# Minibinder variants against a LuxR family regulator

The target is a regulatory LuxR family protein from Bacillaceae.

Target sequence: MTVTATKFNKHQIYGILKNYHWMVKEIQRIDHYLSETDFRGAAQYGIEATLPKAQGVVGKALENEVIRRVNKSKRLQKYIEEVNFINERIPSITDEKEKVVLDCLLDGMSLTGISKHMGISRMQITTIRDDVVDKLARD

Starting binder: SERERIEAAMNPSQRHNWRTVRGLILLNRLLDEAARLGPGNVSPELRERIARVLRQLMELRAE

In silico complex, binder last:
């Protein structure tokens, strides 16, 4: 079975680029929280310290973690999906100016900030961003 | 490999984020599988895969 529909259109990609930095921070925040929980659960059942010896009890700690993720996870899954979409397509951007503009957008810089950083007009930055979005949408 | 090609195009911050996101995707898939099997039915192989991903995520957080 093949899925042929493009997952995100250009309008969505503009939004993803705008929110990328924030979404990465949110993913990292939740990952840090889950790391604290996973470590405590693993220690209780011996997963990390004695992984071959954590027989049979892993299921309950893992089930609780899955329930916790599902209860919080629709937004997190959306953020991961959108961030991953961009990440997988970074190699498709090979033009040097486009790479720099993309890097700046992914760092959360405004178009005005990018314009100041690169010494290029905001209109030209906008044009470069539009070209990047077109390329990201093709893949 | 495709992973190596993607990472080569990234700066260090993007690479760290990429690895974290990949680890979380894989962890979620493995935890979903464990949930489908149910408590007590998780194979030693699946447990080891989960543990390996958790260790990789812990190492990334220490960077």
């Amino acid at each position: 079975m093949t899925v042929t529909a493009t997952k995100f259109n250009k309008h969505q990609i503009y939004g993803i680029l705008k929110n990328y930095h924030w979404m990465v921070k949110e993913i990292q925040r939740i990952d840090h929280y889950l790391s604290e929980t996973d470590f405590r659960g693993a220690a209780q059942y011996g997963i990390e310290a004695t992984l071959p010896k954590a027989q049979g009890v892993v299921g309950k700690a893992l089930e609780n973690e899955v329930i916790r993720r599902v209860n919080k996870s629709k937004r997190l899954q959306k953020y991961i999906e959108e961030v991953n979409f961009i990440n997988e397509r970074i190699p498709s951007i090979t033009d040097e100016k486009e790479k720099v503009v993309l890097d700046c957008l992914l760092d959360g810089m405004s178009l005005t900030g990018i314009s100041k950083h690169m010494g290029i007009s905001r209109m030209q930055i906008t044009t470069i961003r539009d070209d990047v979005v077109d390329k990201l949408a093709r893949d | 490999s495709e992973r190596e090609r993607i990472e080569a195009a990234m700066n260090p911050s993007q690479r760290h984020n990429w690895r974290t996101v990949r680890g979380l995707i894989l962890l979620n898939r493995l935890l979903d599988e464990a949930a489908r099997l149910g408590p007590g039915n998780v194979s030693p192989e699946l447990r080891e895969r989960i543990a390996r991903v958790l260790r990789q995520l812990m190492e990334l957080r220490a960077e």

All structures and binding outcomes here are computational predictions, and none has been measured.

## The binder's outer helices and loops

The first variant puts tyrosine in place of Leu54 and methionine in place of Arg61, both in binder helix 3. Leu54 rests against target Asp38, while Arg61 lies against target Ser35 and hydrogen-bonds to it. Predicted annotation for the pair: affinity-reducing. No reliable binding mode emerges, so the starting binder remains the template, the design on which variants are built. Methionine cannot keep arginine's hydrogen bond, though the bulkier tyrosine may also contribute.

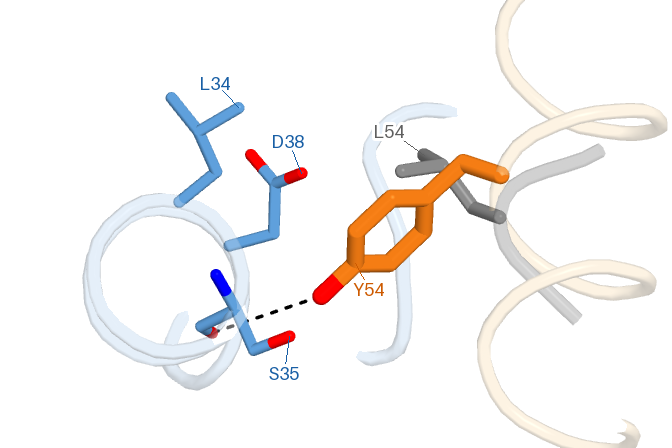
Tyrosine (orange) in place of Leu54 (gray), with target Leu34, Ser35 and Asp38 (blue). In every panel, a dashed line is a polar contact in that particular model; the text goes by what most predictions agree on, which may be fewer bonds.

Next come arginine in place of Met10 and glutamine in place of Asn28. Met10, in a loop, touches target Asn87 and Ile90; Asn28, in helix 2, has no consistent partner. This variant is classified as likely to reduce affinity. Its placement on the target is uncertain. A charge beside nonpolar target Ile90 could be costly, but the two effects cannot be separated.

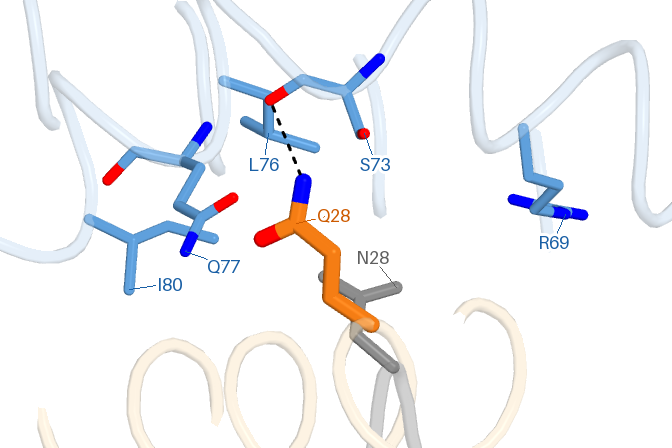
Glutamine in place of Asn28, with target Arg69, Gln77 and Ile80.

Aspartate goes in place of Pro39, a loop residue without a regular target contact. In this binder, the replacement is predicted to reduce binding. The complex is poorly defined. Proline may hold the loop in shape, or nearby target Glu63 may repel the new acid.

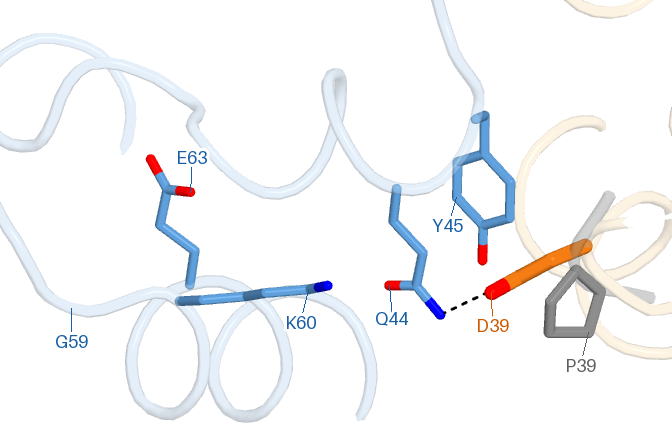
Aspartate in place of Pro39, with target Tyr45, Lys60 and Glu63.

In helix 1, valine takes the place of Ala9, which sits against target Pro91. In this model, valine appears to leave the binder worse at binding the target. No dependable arrangement is found. A branched side chain may crowd the proline, and it suits a helix less well than alanine.

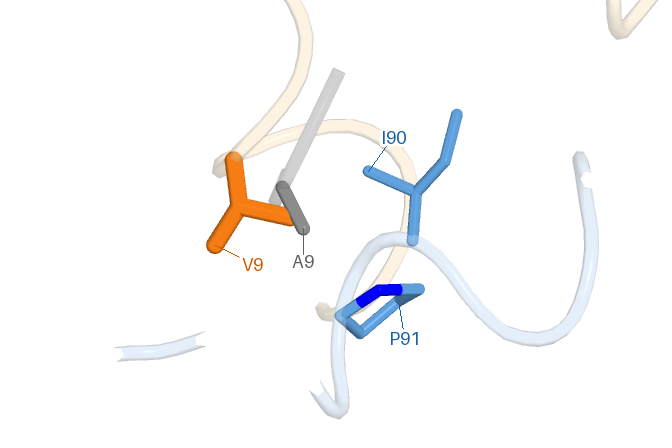
Valine in place of Ala9, with target Ile90 and Pro91.

Another variant has valine in place of Ile6 and isoleucine in place of Met10. Ile6 meets target Glu88 and Pro91, and Met10 meets target Asn87 and Ile90. The predicted annotation is affinity-reducing. The new contacts cannot be assigned reliably. Both replacements stay nonpolar but have less reach, which may loosen the fit.

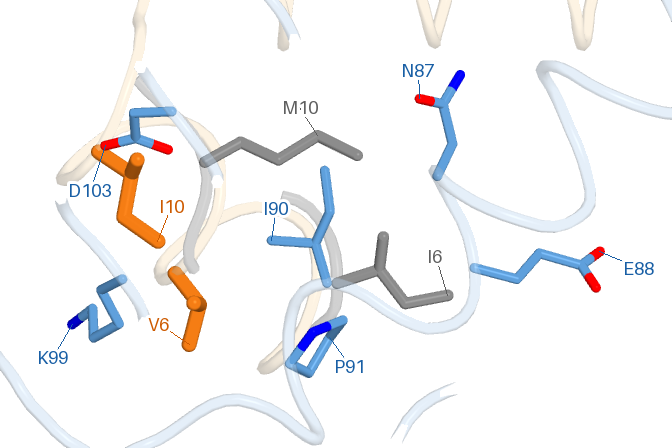
Valine in place of Ile6 and isoleucine in place of Met10, overlaid on the template's pose, with target Asn87, Glu88, Ile90 and Pro91.

## Along binder helix 2

Glutamine goes in place of Arg22, which has no stable contact with the target. The computed classification is strongly affinity-enhancing, and this variant becomes the template. Gln22 hydrogen-bonds to target Asn84, and the binder resettles so that its Val21 meets that same residue and its Leu24 meets target Ile80. A neutral amide can both donate and accept hydrogen bonds, and probably fits against asparagine better than a long, charged arginine does.

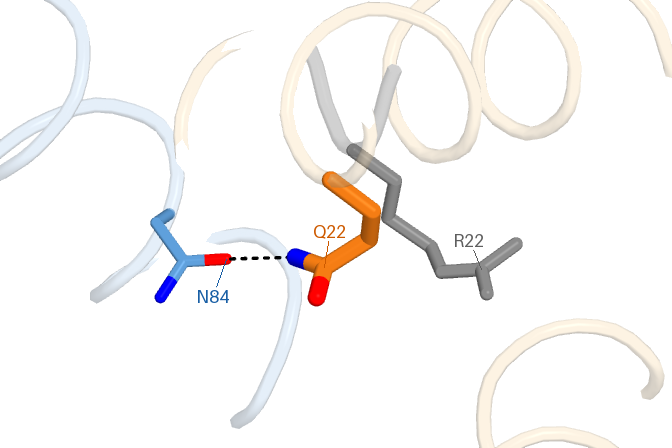
Glutamine in place of Arg22, with target Asn84.

Arginine is then tried in place of Asp32, which grazes target Asn71. In this binder, the charge reversal is expected to reduce binding. Arg32 only brushes target Gln77, and such faint contacts do not explain the loss.

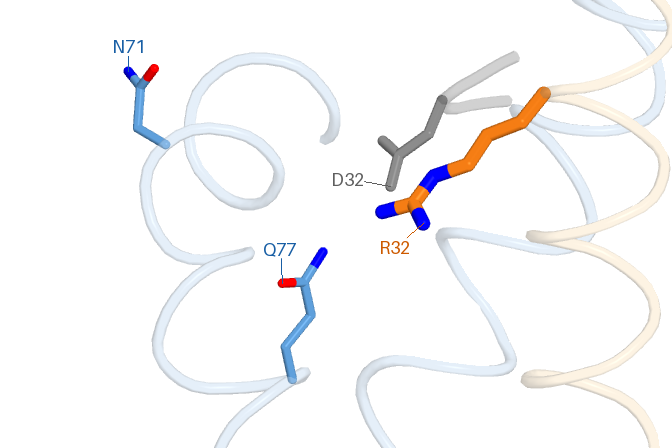
Arginine in place of Asp32, with target Asn71 and Gln77.

Tyrosine takes the place of Asn17, which hydrogen-bonds to target Tyr20 and leans on target Val24. In this model, the binder appears far worse at binding the target. It finds no convincing orientation. The ring probably overfills a space suited to a small amide and disrupts the hydrogen bond.

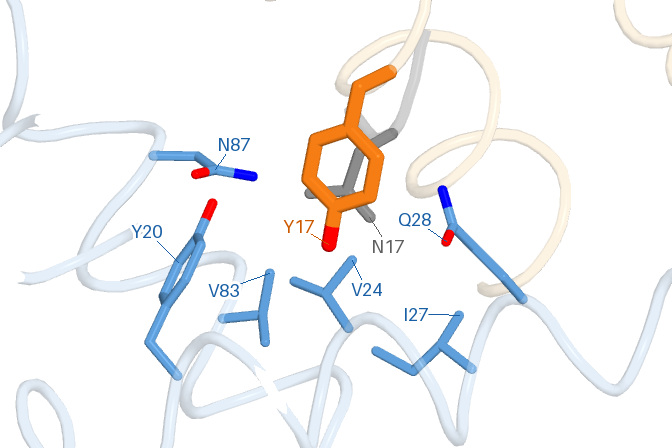
Tyrosine in place of Asn17, with target Tyr20, Val24 and Asn87.

Asparagine goes in place of Val21, which lies against target Asn84. Predicted annotation for this replacement: strongly affinity-reducing. The binder cannot be placed with confidence. Target Ile27, Ile80 and Val83 are close by, so a polar amide may give up water here without finding enough partners.

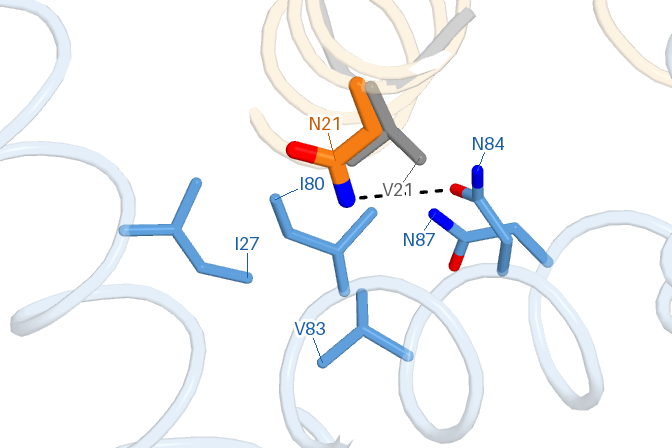
Asparagine in place of Val21, with target Ile27, Ile80, Val83 and Asn84.

## Binder helix 3 and the adjoining helix 2

The next variant has arginine in place of Met58, a helix 3 residue with no persistent target contact. It is classified as likely to enhance affinity and becomes the template, retaining Gln22. The binder sits differently, yet Arg58 also lacks a regular partner, so direct contacts do not account for the gain.

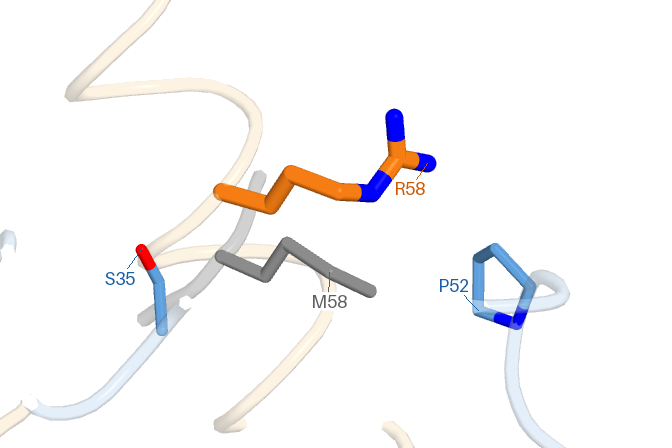
Arginine in place of Met58, with target Ser35 and Pro52.

Histidine goes in place of Asn28, which in this template lightly touches target Asn71 and Gln77. In this binder, histidine reduces predicted binding. His28 presses against target Gln77 and the binder moves. Accommodating the ring may disturb the fit elsewhere, so a closer contact need not be a gain.

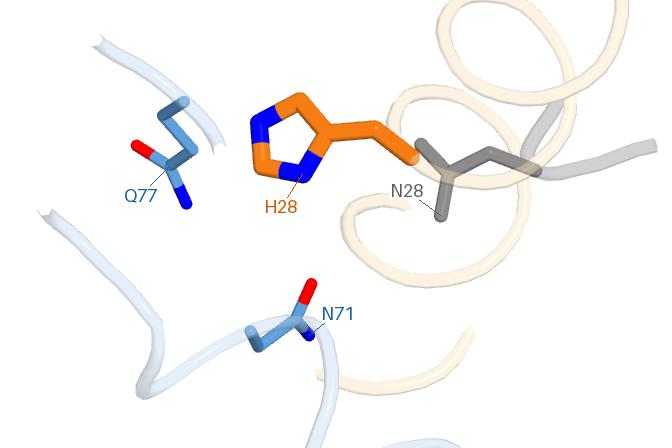
Histidine in place of Asn28, with target Asn71 and Gln77.

Asparagine in place of Thr20 comes together with phenylalanine in place of Arg58. Thr20 rests on target Asp31, while Arg58 has no fixed partner. In this model, the pair appears to leave the binder far worse at binding. Phe58 meets target Ser35, Phe39 and Ala43, but the complex rearranges: binder Asn20 scarcely reaches target Asp31, and binder Arg61 loses its packing against target Ser35. The ring may displace that arginine, or the loss of threonine may matter more.

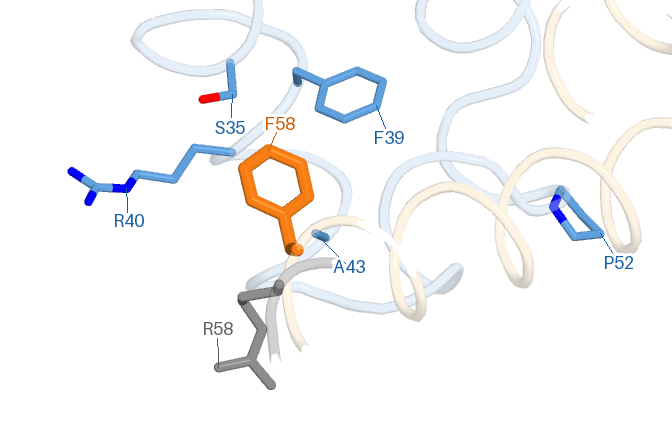
Phenylalanine in place of Arg58, with target Ser35, Phe39 and Ala43.

Alanine takes the place of Arg29, which just reaches target Met1. The predicted annotation is affinity-neutral, and the template stays. Ala29 makes no lasting contact, suggesting that the original touch contributes little.

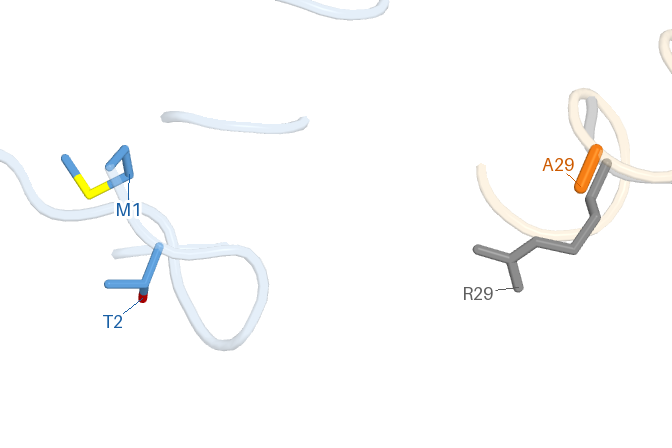
Alanine in place of Arg29, with target Met1 and Thr2.

Lysine in place of Arg29 keeps the positive charge near target Met1. The computed classification is affinity-neutral, so arginine is retained. The binder repositions, and Lys29 has no consistent partner. Together with alanine, this suggests that neither length nor charge matters much here.

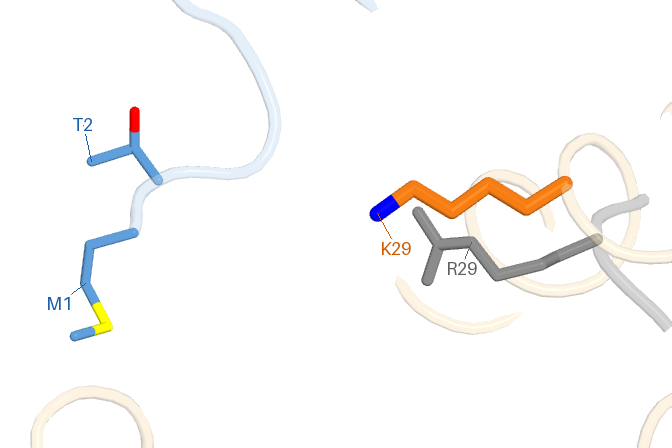
Lysine in place of Arg29, with target Met1 and Thr2.

Methionine goes in place of Arg55, which makes no sustained contact from helix 3. In this binder, the replacement leaves predicted binding about the same and is not kept. Although the binder's seating changes, Met55 also stays unengaged, which may explain the tolerance.

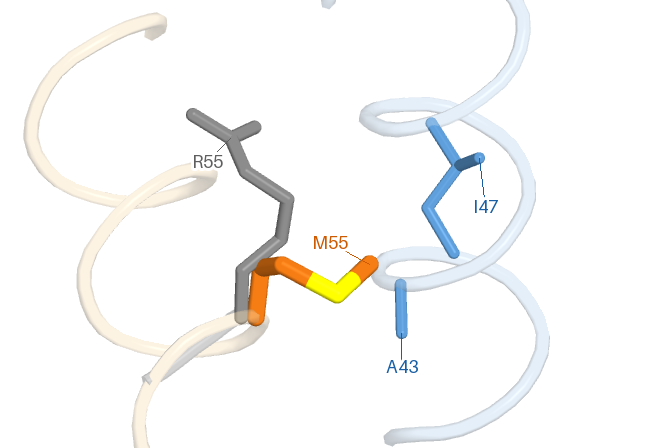
Methionine in place of Arg55, with the template overlaid on the new pose beside target Ala43 and Ile47.

Leucine takes the place of Ala35, a helix 2 residue without a regular partner. In this model, the binder appears no better or worse at binding, and alanine stays. Leu35 reaches target Val66 as the binder adjusts, but this nonpolar contact may be too peripheral to help.

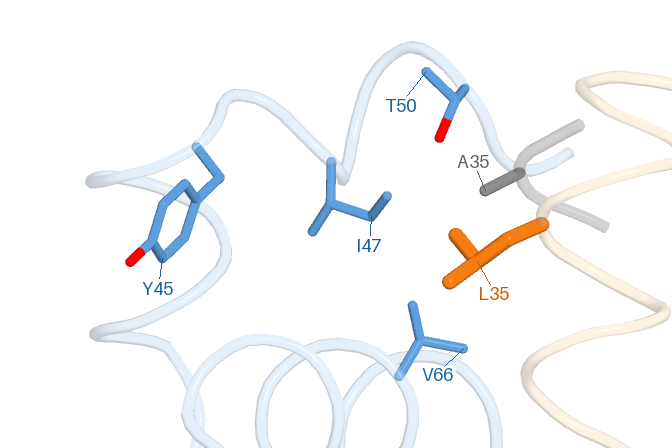
Leucine in place of Ala35, with target Tyr45, Ile47 and Val66.

## Around target Asn87

Tyrosine in place of Trp18 is paired with glutamate in place of Leu26, both in helix 2. Trp18 lies against target Asn87 and Glu88; Leu26 has no stable target contact. Predicted annotation for the pair: affinity-enhancing. Both enter the template. In the altered binding position, Tyr18 keeps only the contact with target Asn87, and Glu26 has no partner. A smaller ring may suit this polar surface, or glutamate may suit an exposed position, but neither is tested alone.

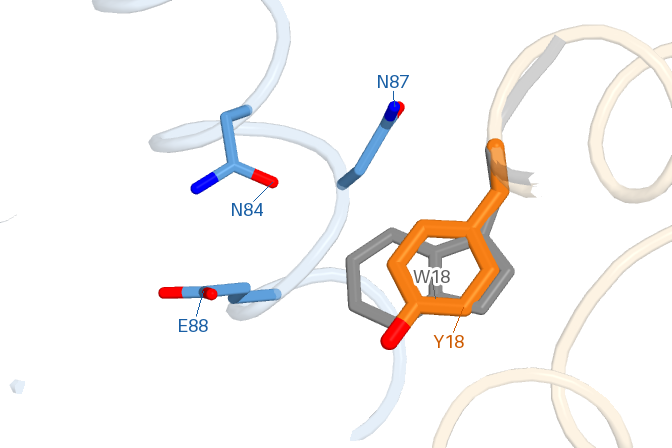
Tyrosine in place of Trp18, with target Asn84, Asn87 and Glu88.

Asparagine in place of Tyr18 is combined with aspartate in place of Asn28. Tyr18 touches target Asn87, and Asn28 now skims target Arg69 and Ile80. The computed classification is affinity-neutral, and neither is kept. The binder reorients: its Asn18 lies against target Asn87, and both Asn18 and binder Asn17 hydrogen-bond to that residue. Asp28 grazes target Asn71 and Gln77, while binder Arg5 leaves target Pro91. The new bonds may simply offset lost packing.

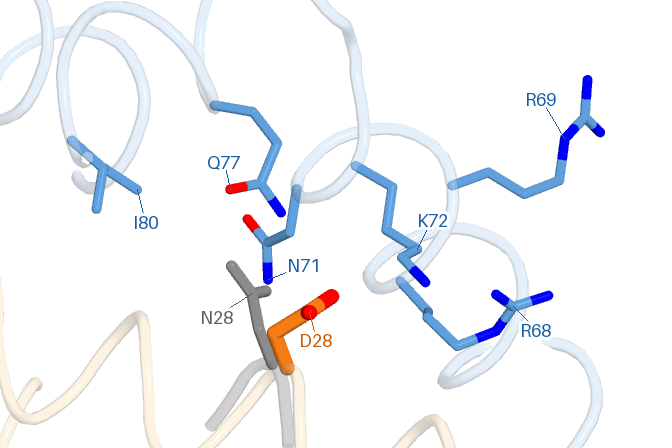
Aspartate in place of Asn28, with target Arg69, Asn71, Gln77 and Ile80.

## The whole interface

The best design carries Tyr18, Gln22, Glu26 and Arg58. It ranks far above the starting binder, with a confidently predicted interface.

Final binder: SERERIEAAMNPSQRHNYRTVQGLIELNRLLDEAARLGPGNVSPELRERIARVLRQLRELRAE

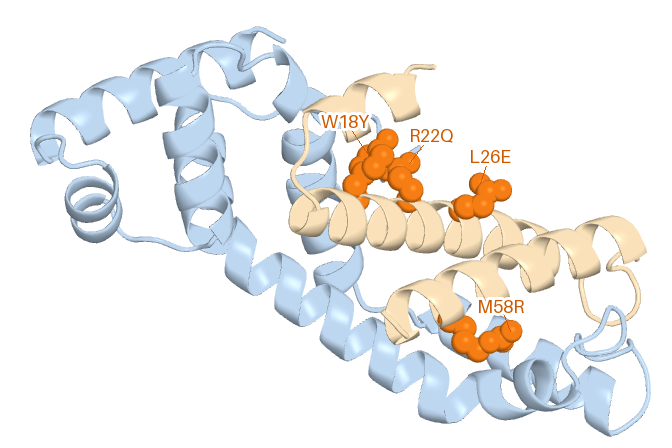
The final complex, with the target pale blue, the binder pale orange and side chains that differ from the start as orange spheres.

The predictions favor a binder whose helix 2 fits closely against the target helix bearing Ile80, Asn84 and Asn87. The clearest preferences are glutamine at binder position 22 to bond with target Asn84, nonpolar valine at 21, and a small amide at 17 to bond with target Tyr20. Position 18 seems to accept a ring or an amide against target Asn87. Nonpolar Leu24 and Ile25 of the binder cover target Ile80, though neither is varied.

On one flank, the predictions favor keeping binder Ile6, small Ala9 and flexible Met10 around target Ile90 and Pro91, with binder Gln14 bonding to target Asp103. On the other, binder Leu27 and Leu54 meet target Phe39, while binder Arg61 forms a salt bridge with target Asp31 and a hydrogen bond with target Ser35. Binder Asp32, Pro39 and Arg58 are also preferred over the alternatives tried.

The predictions most clearly disfavor a bulky ring at binder position 17 and a polar side chain at 21, followed by valine at 9 and histidine at 28. Extra contacts at the edges bring no predicted benefit in these variants, so the favored course is to preserve the central fit.